Student: The target is a bacterial PD-(D/E)XK nuclease family transposase, possibly just one domain of it: MDTKEQMDLKRKETLDAIRKLCLLDDNLMTLVFDRNIEATELLLNVILRRNDLRVLDVVAQREYKNPMPGGRSITIDIYAVDGNDKVYDIEVQRASEGADVHRARFHSSMIDTKMLKVGQEFKEIHDSYVIFITANDVIGAGCSLYHVNRTIEETGAYFNDGSHIIYVNGSYKDDNDPVGKLMHDFRCLSSVDMFYPILAEQVKYFKETEGGQEIMCQVFEDLAEKRVTEEKKAFARRLIARGKQTLEEIAEDAELPIEVVRDLAGLQLA

The starting binder is a nanobody, numbered sequentially along its chain: QVQLQESGGGLVQAGGSLRLSCAASGNLASIVYVGWYRQAPGKEREFVAAILSSGTTFYADSVKGRFTISRDNAKNTVYLQMNSLKPEDTAVYYCASGYELYWGQGTQVTVSS

Predicted structure:
Amino acid sequence: MDTKEQMDLKRKETLDAIRKLCLLDDNLMTLVFDRNIEATELLLNVILRRNDLRVLDVVAQREYKNPMPGGRSITIDIYAVDGNDKVYDIEVQRASEGADVHRARFHSSMIDTKMLKVGQEFKEIHDSYVIFITANDVIGAGCSLYHVNRTIEETGAYFNDGSHIIYVNGSYKDDNDPVGKLMHDFRCLSSVDMFYPILAEQVKYFKETEGGQEIMCQVFEDLAEKRVTEEKKAFARRLIARGKQTLEEIAEDAELPIEVVRDLAGLQLA
Amino acid sequence: QVQLQESGGGLVQAGGSLRLSCAASGNLASIVYVGWYRQAPGKEREFVAAILSSGTTFYADSVKGRFTISRDNAKNTVYLQMNSLKPEDTAVYYCASGYELYWGQGTQVTVSS
Repeated sequence: MDTKEQMDLKRKETLDAIRKLCLLDDNLMTLVFDRNIEATELLLNVILRRNDLRVLDVVAQREYKNPMPGGRSITIDIYAVDGNDKVYDIEVQRASEGADVHRARFHSSMIDTKMLKVGQEFKEIHDSYVIFITANDVIGAGCSLYHVNRTIEETGAYFNDGSHIIYVNGSYKDDNDPVGKLMHDFRCLSSVDMFYPILAEQVKYFKETEGGQEIMCQVFEDLAEKRVTEEKKAFARRLIARGKQTLEEIAEDAELPIEVVRDLAGLQLA
Repeated sequence: QVQLQESGGGLVQAGGSLRLSCAASGNLASIVYVGWYRQAPGKEREFVAAILSSGTTFYADSVKGRFTISRDNAKNTVYLQMNSLKPEDTAVYYCASGYELYWGQGTQVTVSS
């Protein structure tokens, strides 16, 4: 097989992979919703059962770095802010483990740490919503939505601290319910099968037009490079821990720039 | 609770025009989405057109080029201008907000051949 035939086969395999994507896949979901106020307004108004939620800003893949050395950072799939300064973390998860309740708690905590500056009162914290859209019914009660709020056990009243967690059951089916239609659209592989034209037009662009498919192919290439780089870093970390080689030798063996290996050694030996 | 009221339906000859109105009981400017849907006898309700608070519009393929949706926030009303009407457009027309959470009562449109 010559080089042109290898490149043609690789592209065909990538296009086949693109055809299998739906909005439950974060690679497609983040492209569709990134800076897309109108699609995000659809999503949030349907999930929150409102008609008046205005979205002011939407960013995909927002990184929240942990300030503690060795602390775990998060990357938010879709971060949004509405017209009342409420904030939204929207996550899609095909695997149930990725929607673990402790992950939702950790995301909520990381968001809260970014809300207040020195001198602000604690009551100035904005409401936060951590929303997990899951392919399977992770909570397991057959509902379309699960609203998680803190309660005061002795009174039964809500704590009303403005911290919300919502699980959206991506397996929920009901074509007469806006949430059911939304989850139907999230499962669709083809735009012609979708109920919401706001989403259908975006899915058609990314999956079914040459221009959009080129963007998706580049995303797949970037992810493949990132995965290779992360495996090289993991190998370099093991060699650093063994302490048998110079950092220059480790960089050569792991096929990484020396600057990257030096950074890894600083974090690991600190 | 938002209330929506359709009006402007009626009987029209093929090739004719009608304008439907969807009056909102509250402040339309705060309503993000208004959609028009239709249901012919024995058929499922189908999407026709929608307008967002941004002014962005969407149309079903079957009506694109013939129907125009518009929004007048000062009058709290969304309009559906229906031109070049066909017998296939005969249906009860509904407006909805909350993306399909709140519905009007519907208005009958009948297109005679």

Where do they meet?

Tutor: On the target, the site includes helical residues Glu38, Glu41, Leu42, Asn45, Val46, Pro178, Lys181, Pro197, Ile198 and Glu201, plus loop residues Arg49 to Arg54 and Tyr196. Structures and binding changes alike are computed here, not measured. Each mutant is compared with the parent sequence, the leading design at that point.

Student: What does L52Y do in the binder's CDR2?

Tutor: It is predicted to diminish binding. Leu52 rests against the target's Glu38 and Ile198, whereas tyrosine keeps only Ile198. The ring may fit this space less well, so leucine stays.

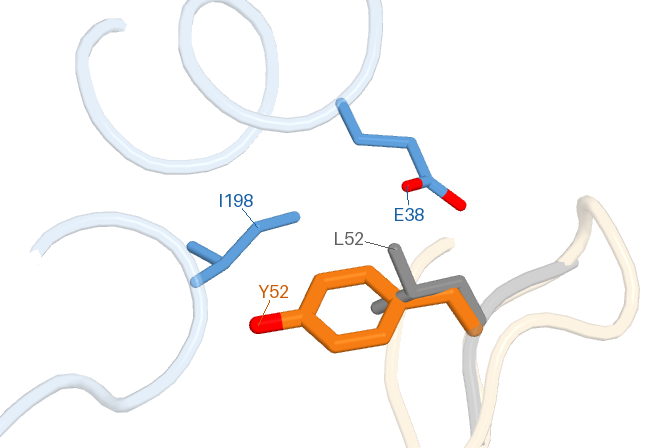
L52Y beside target Glu38 and Ile198, with the old side chain gray, the new one orange and target residues blue. The close-ups each come from a single predicted structure, whose polar contacts are dashed; only those that persist from model to model count as bonds in the text.

Student: How about F58V in CDR2 with L101V in CDR3?

Tutor: That mutant ranks far worse. Binder Phe58 normally covers target Pro197, Ile198 and Glu201, and Leu101 lies along target Arg49. With valines, the nanobody docks differently, putting Val58 at target Glu214 and Gln218, and Val101 at Glu38. The smaller side chains may anchor it poorly, though neither can be blamed alone.

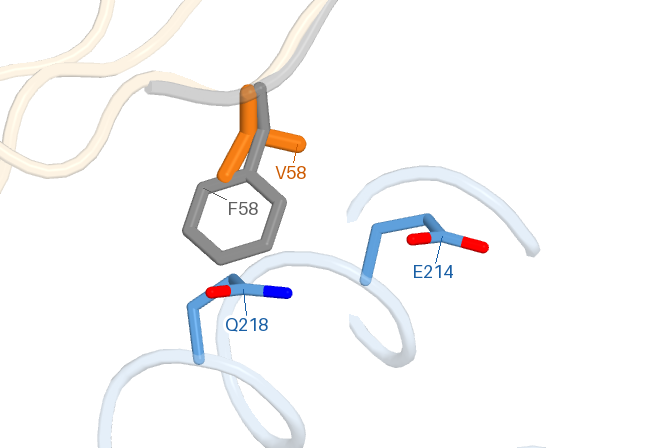
F58V near target Glu214 and Gln218, with the old binder superposed on the new pose.

Student: And Y102N in CDR3?

Tutor: It is predicted to be neutral and isn't kept. The tyrosine leans on target Asn51, which asparagine only grazes. Binder Ser97 loses its hydrogen bond to Asn51, while Leu101 gains contact with target Arg50, perhaps compensating.

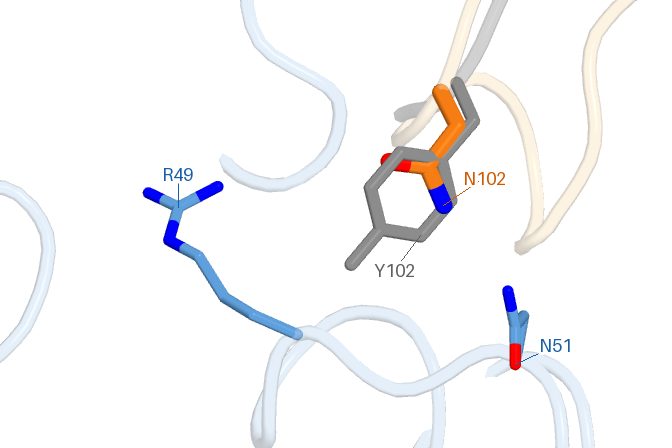
Y102N with target Arg49 and Asn51.

Student: What happens with G98T in the same loop?

Tutor: It comes out far behind in the prediction. Gly98 lightly touches target Arg50 and Asn51; threonine brushes Leu42, Asn45, Val46, Arg50 and Pro178. Binder Ser97 and Tyr102 let go of target Asn51, and binder Tyr99 leaves target Glu41. A branched side chain probably disturbs how CDR3 settles.

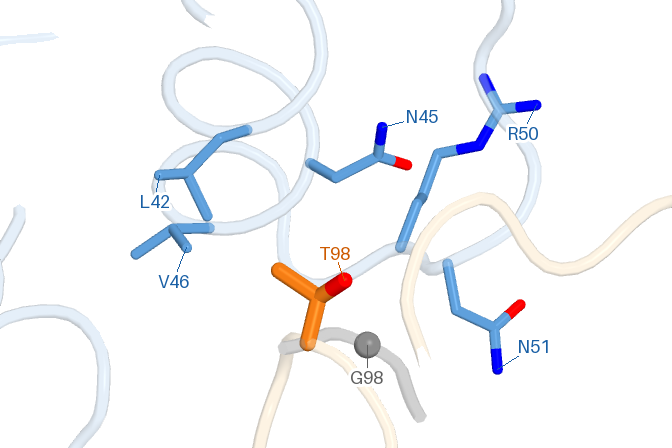
G98T among target Leu42, Asn45, Val46, Arg50 and Asn51.

Student: What about F58Y?

Tutor: This is predicted to boost binding and becomes the parent sequence. The ring still covers target Pro197, Ile198 and Glu201, and its new hydroxyl hydrogen-bonds to Glu38. Binder Tyr99 also gains a backbone hydrogen bond to target Tyr196. Tyrosine seems to suit a nonpolar patch with acidic edges.

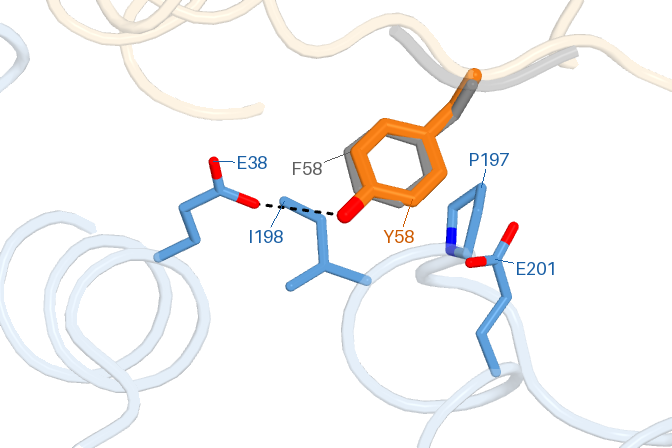
F58Y with target Glu38, Pro197, Ile198 and Glu201.

Student: Does A29S in CDR1 change anything?

Tutor: The mutant ranks about level, so alanine stays. Ala29 has no consistent target contact in this parent, and serine only skims target Arg54, leaving its hydroxyl little to do.

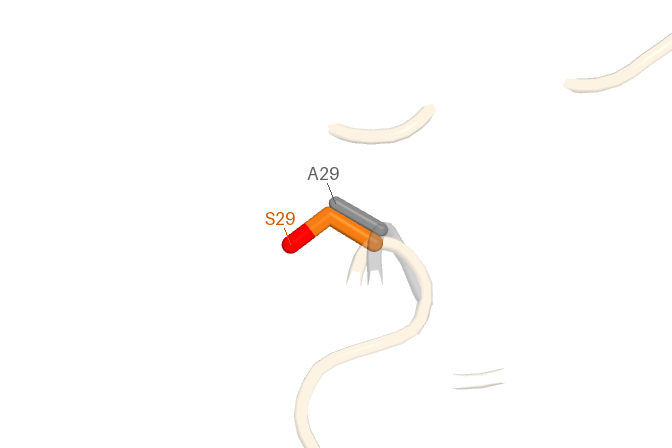
A29S, with no target residue near enough to draw.

Student: How does T56R in CDR2 fare alongside E100G in CDR3?

Tutor: The pair comes out ahead in the prediction, and both enter the parent sequence. Thr56 hydrogen-bonds to target Glu38, while the longer, positive arginine forms salt bridges with Glu38 and Glu201. Binder Tyr58 shifts its hydrogen bond from Glu38 to Glu201. Position 100 gives up a salt bridge to target Lys181 and just grazes Pro178, while binder Tyr99 now nestles against target Tyr196. Either substitution could account for the gain.

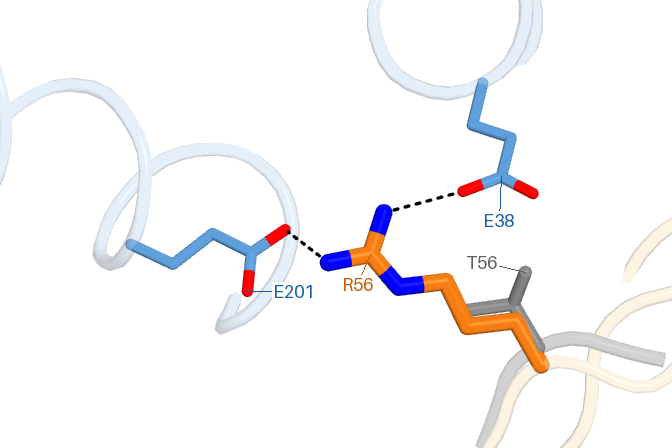
T56R with target Glu38 and Glu201.

Student: What follows from I31T in CDR1 with Y99N in CDR3?

Tutor: They are predicted to be strongly deleterious. Ile31 only brushes target Asn51, but Tyr99 lies against target Glu41, Leu42, Asn45, Val46 and Tyr196. The pose changes: Thr31 ends up near target Asp34 and Arg35, and Asn99 meets Asp34, Gln202 and Phe206. Losing that broad aromatic surface is the likelier cause, though it isn't isolated.

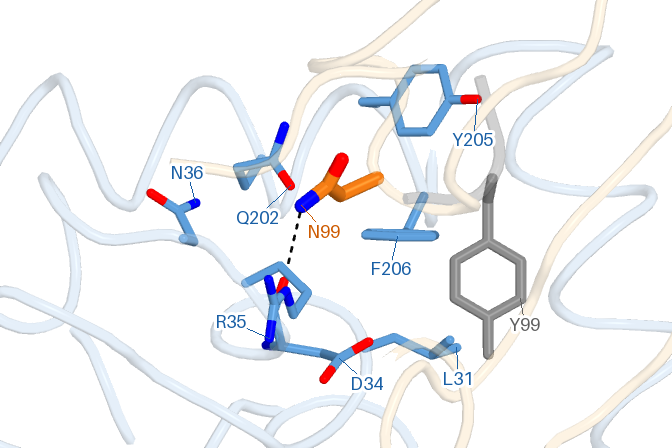
Y99N near target Asp34, Gln202 and Phe206, with the old binder superposed on the new pose.

Student: And V32A in CDR1 with the reversion G100E?

Tutor: Together they rank much worse. Val32 makes a backbone-to-backbone hydrogen bond with target Asn51 and sits against Asp52 and Arg54; alanine contacts Glu41 instead. Glu100 regains target Lys181, but binder Tyr99 loses its hold on target Tyr196. New hydrogen bonds from binder Val2 and Ser53 to the target loop don't rescue it.

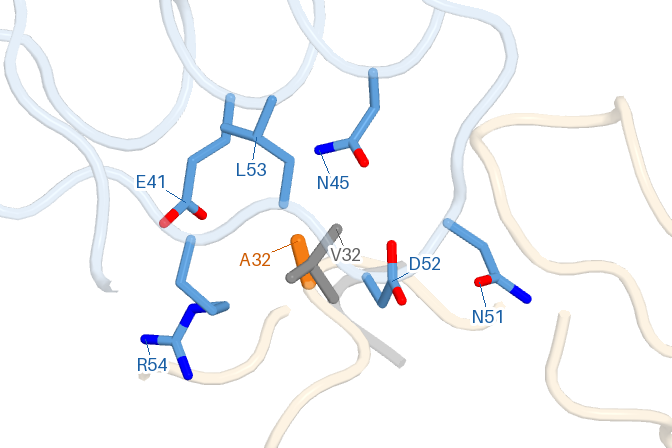
V32A from the double mutant, with target Glu41, Asn45 and Asn51 to Arg54.

Student: What does V32A do alone?

Tutor: It ranks worse, though less severely. Alanine keeps the backbone bond to target Asn51 but loses Asp52 and Arg54, so valine's bulk appears useful. The comparison also suggests that Glu100 adds to the double mutant's loss despite its salt bridge.

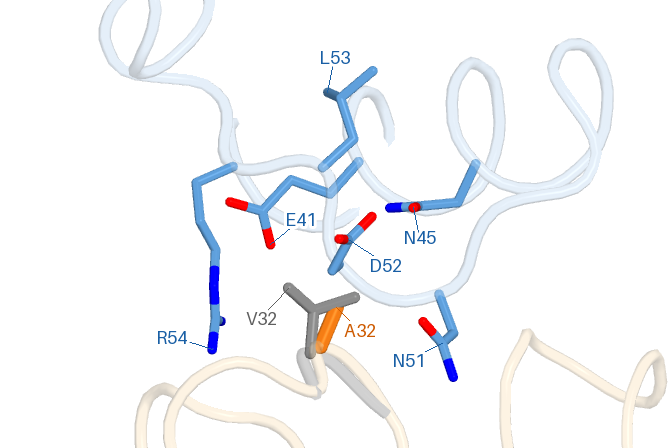
V32A alone, with target Glu41, Asn45 and Asn51 to Arg54.

Student: Suppose A29S is combined with L52F?

Tutor: That is predicted to diminish binding sharply. In this parent, Ala29 has a backbone hydrogen bond to target Arg54, which disappears with serine. Phe52 touches target Glu38 and Ile198 just as leucine does. The earlier tyrosine result makes the ring a suspect, but the contacts don't settle it.

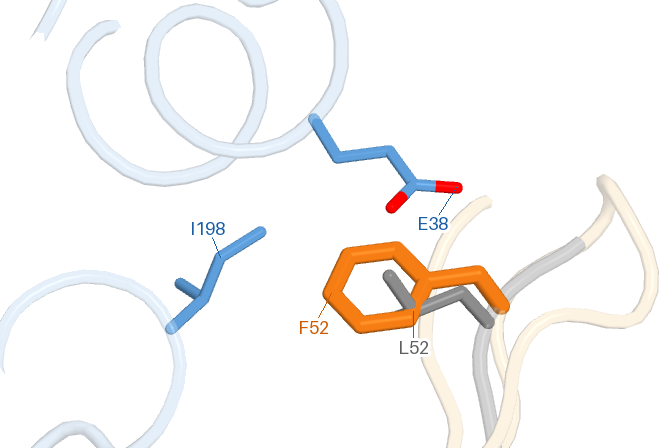
L52F with target Glu38 and Ile198.

Student: How do S30E and I31N do in CDR1?

Tutor: They fall well behind in the prediction. Ser30 grazes target Asn51 and Asp52, and glutamate adds only a slight touch of Arg54. Asn31 hydrogen-bonds to target Asn51, which isoleucine merely brushes, but binder Ser97 loses its own bond there. Competition for Asn51 or repulsion from Asp52 might contribute.

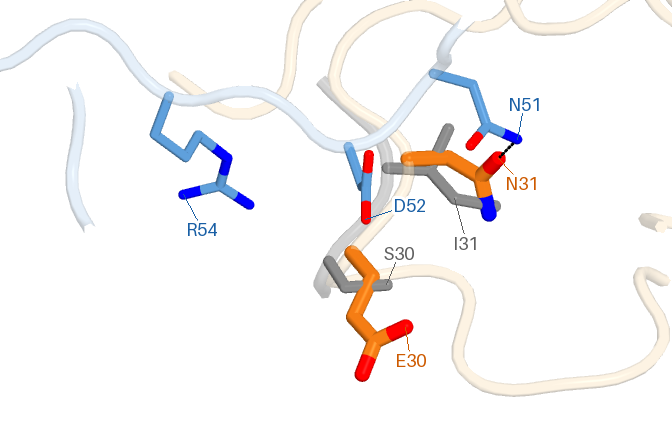
S30E and I31N with target Asn51, Asp52 and Arg54.

Student: And S30H with S53N, in CDR1 and CDR2?

Tutor: The predicted effect is neutral, and the parent stands. Like the serines they replace, His30 skims target Asn51 and Asp52, and Asn53 skims Arg54. Both positions seem peripheral.

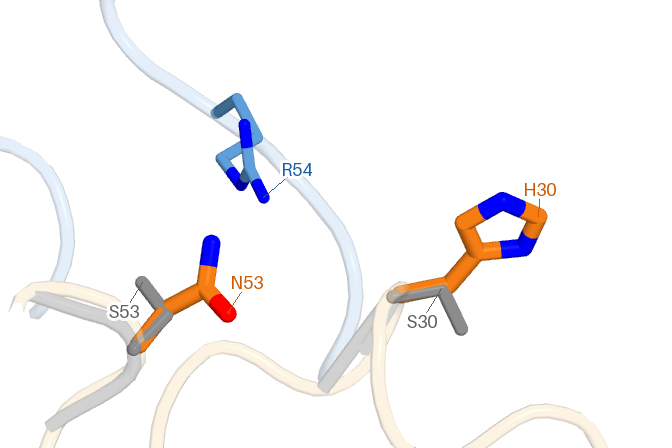
S30H and S53N with target Arg54.

Student: What about V32Q with Y58N?

Tutor: This mutant ranks far below the parent. The nanobody relocates, with Gln32 at target Asp253 and Glu255, and Asn58 at Arg242. Valine's contacts with the target's Asn51 loop and tyrosine's with the Pro197 patch are gone. Polar amides probably replace those surfaces poorly, though their effects can't be separated.

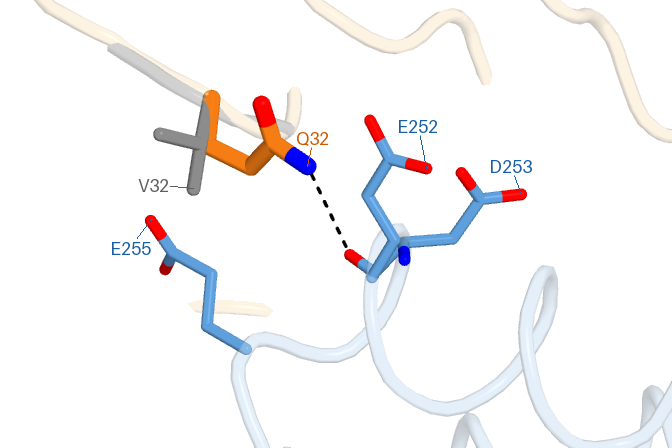
V32Q near target Glu252, Asp253 and Glu255, with the old binder superposed on the new pose.

Student: What if R56T and Y58F restore the original CDR2?

Tutor: Predicted binding is about unchanged, and the parent is retained. Thr56 hydrogen-bonds to target Glu38 in place of arginine's salt bridges, and Phe58 keeps the ring contacts without the hydrogen bond to Glu201. This mutant differs from the start only by E100G, so glycine appears able to deliver most of the overall gain. It may let CDR3 seat better.

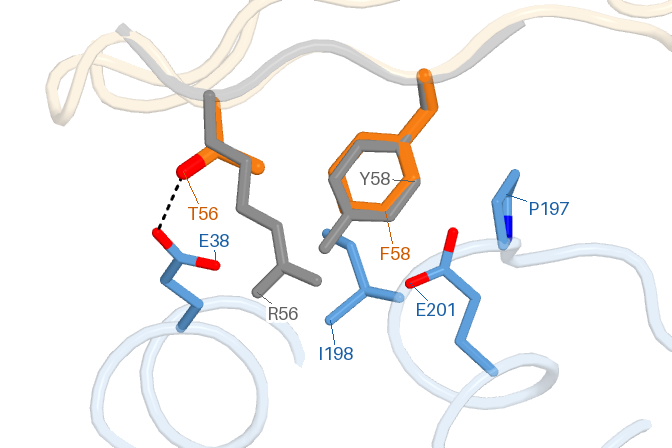
R56T and Y58F with target Glu38, Pro197, Ile198 and Glu201.

Student: How does Y33W in CDR1 compare?

Tutor: It comes out even in the prediction and isn't adopted. Tyr33 rests on target Ile198, while the larger tryptophan makes only glancing contact, apparently at little cost.

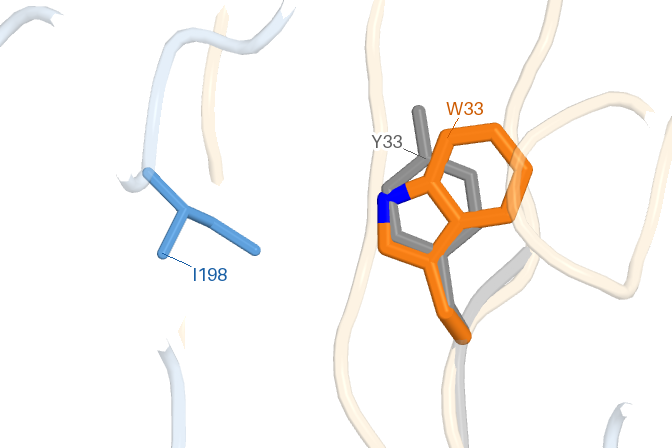
Y33W with target Ile198.

Student: Which design leads overall?

Tutor: The one carrying T56R, F58Y and E100G. It ranks far better than the start, with a confidently predicted interface: QVQLQESGGGLVQAGGSLRLSCAASGNLASIVYVGWYRQAPGKEREFVAAILSSGRTYYADSVKGRFTISRDNAKNTVYLQMNSLKPEDTAVYYCASGYGLYWGQGTQVTVSS

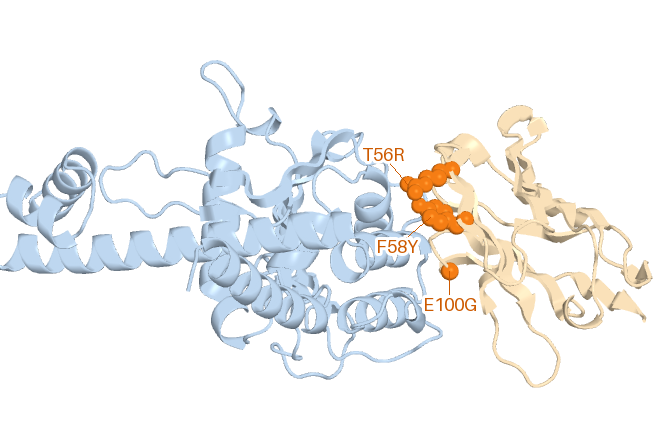
The final complex, with the target pale blue, the binder pale orange and side chains changed from the start as orange spheres.

Student: So what does this target want from a binder?

Tutor: The predictions favor an aromatic ring at binder position 58 over target Pro197 and Ile198, flanked by framework Phe47 and by Leu52. They also favor Tyr99 against the target's Glu41 to Val46 stretch and Tyr196, with glycines on both sides at 98 and 100. Binder Val32 supplies a backbone bond and compact nonpolar bulk against the target's Asn51 to Arg54 loop. Binder Arg56 and the Tyr58 hydroxyl complement target Glu38 and Glu201, but seem dispensable once Gly100 is present.

The predictions argue against rings at binder position 52, threonine at 98, alanine at 32, and glutamate at 100, even with its salt bridge. Every mutant that removes the ring at 58 or 99 changes pose, although each carries another substitution too. Binder positions 33, 53 and 102 look more tolerant.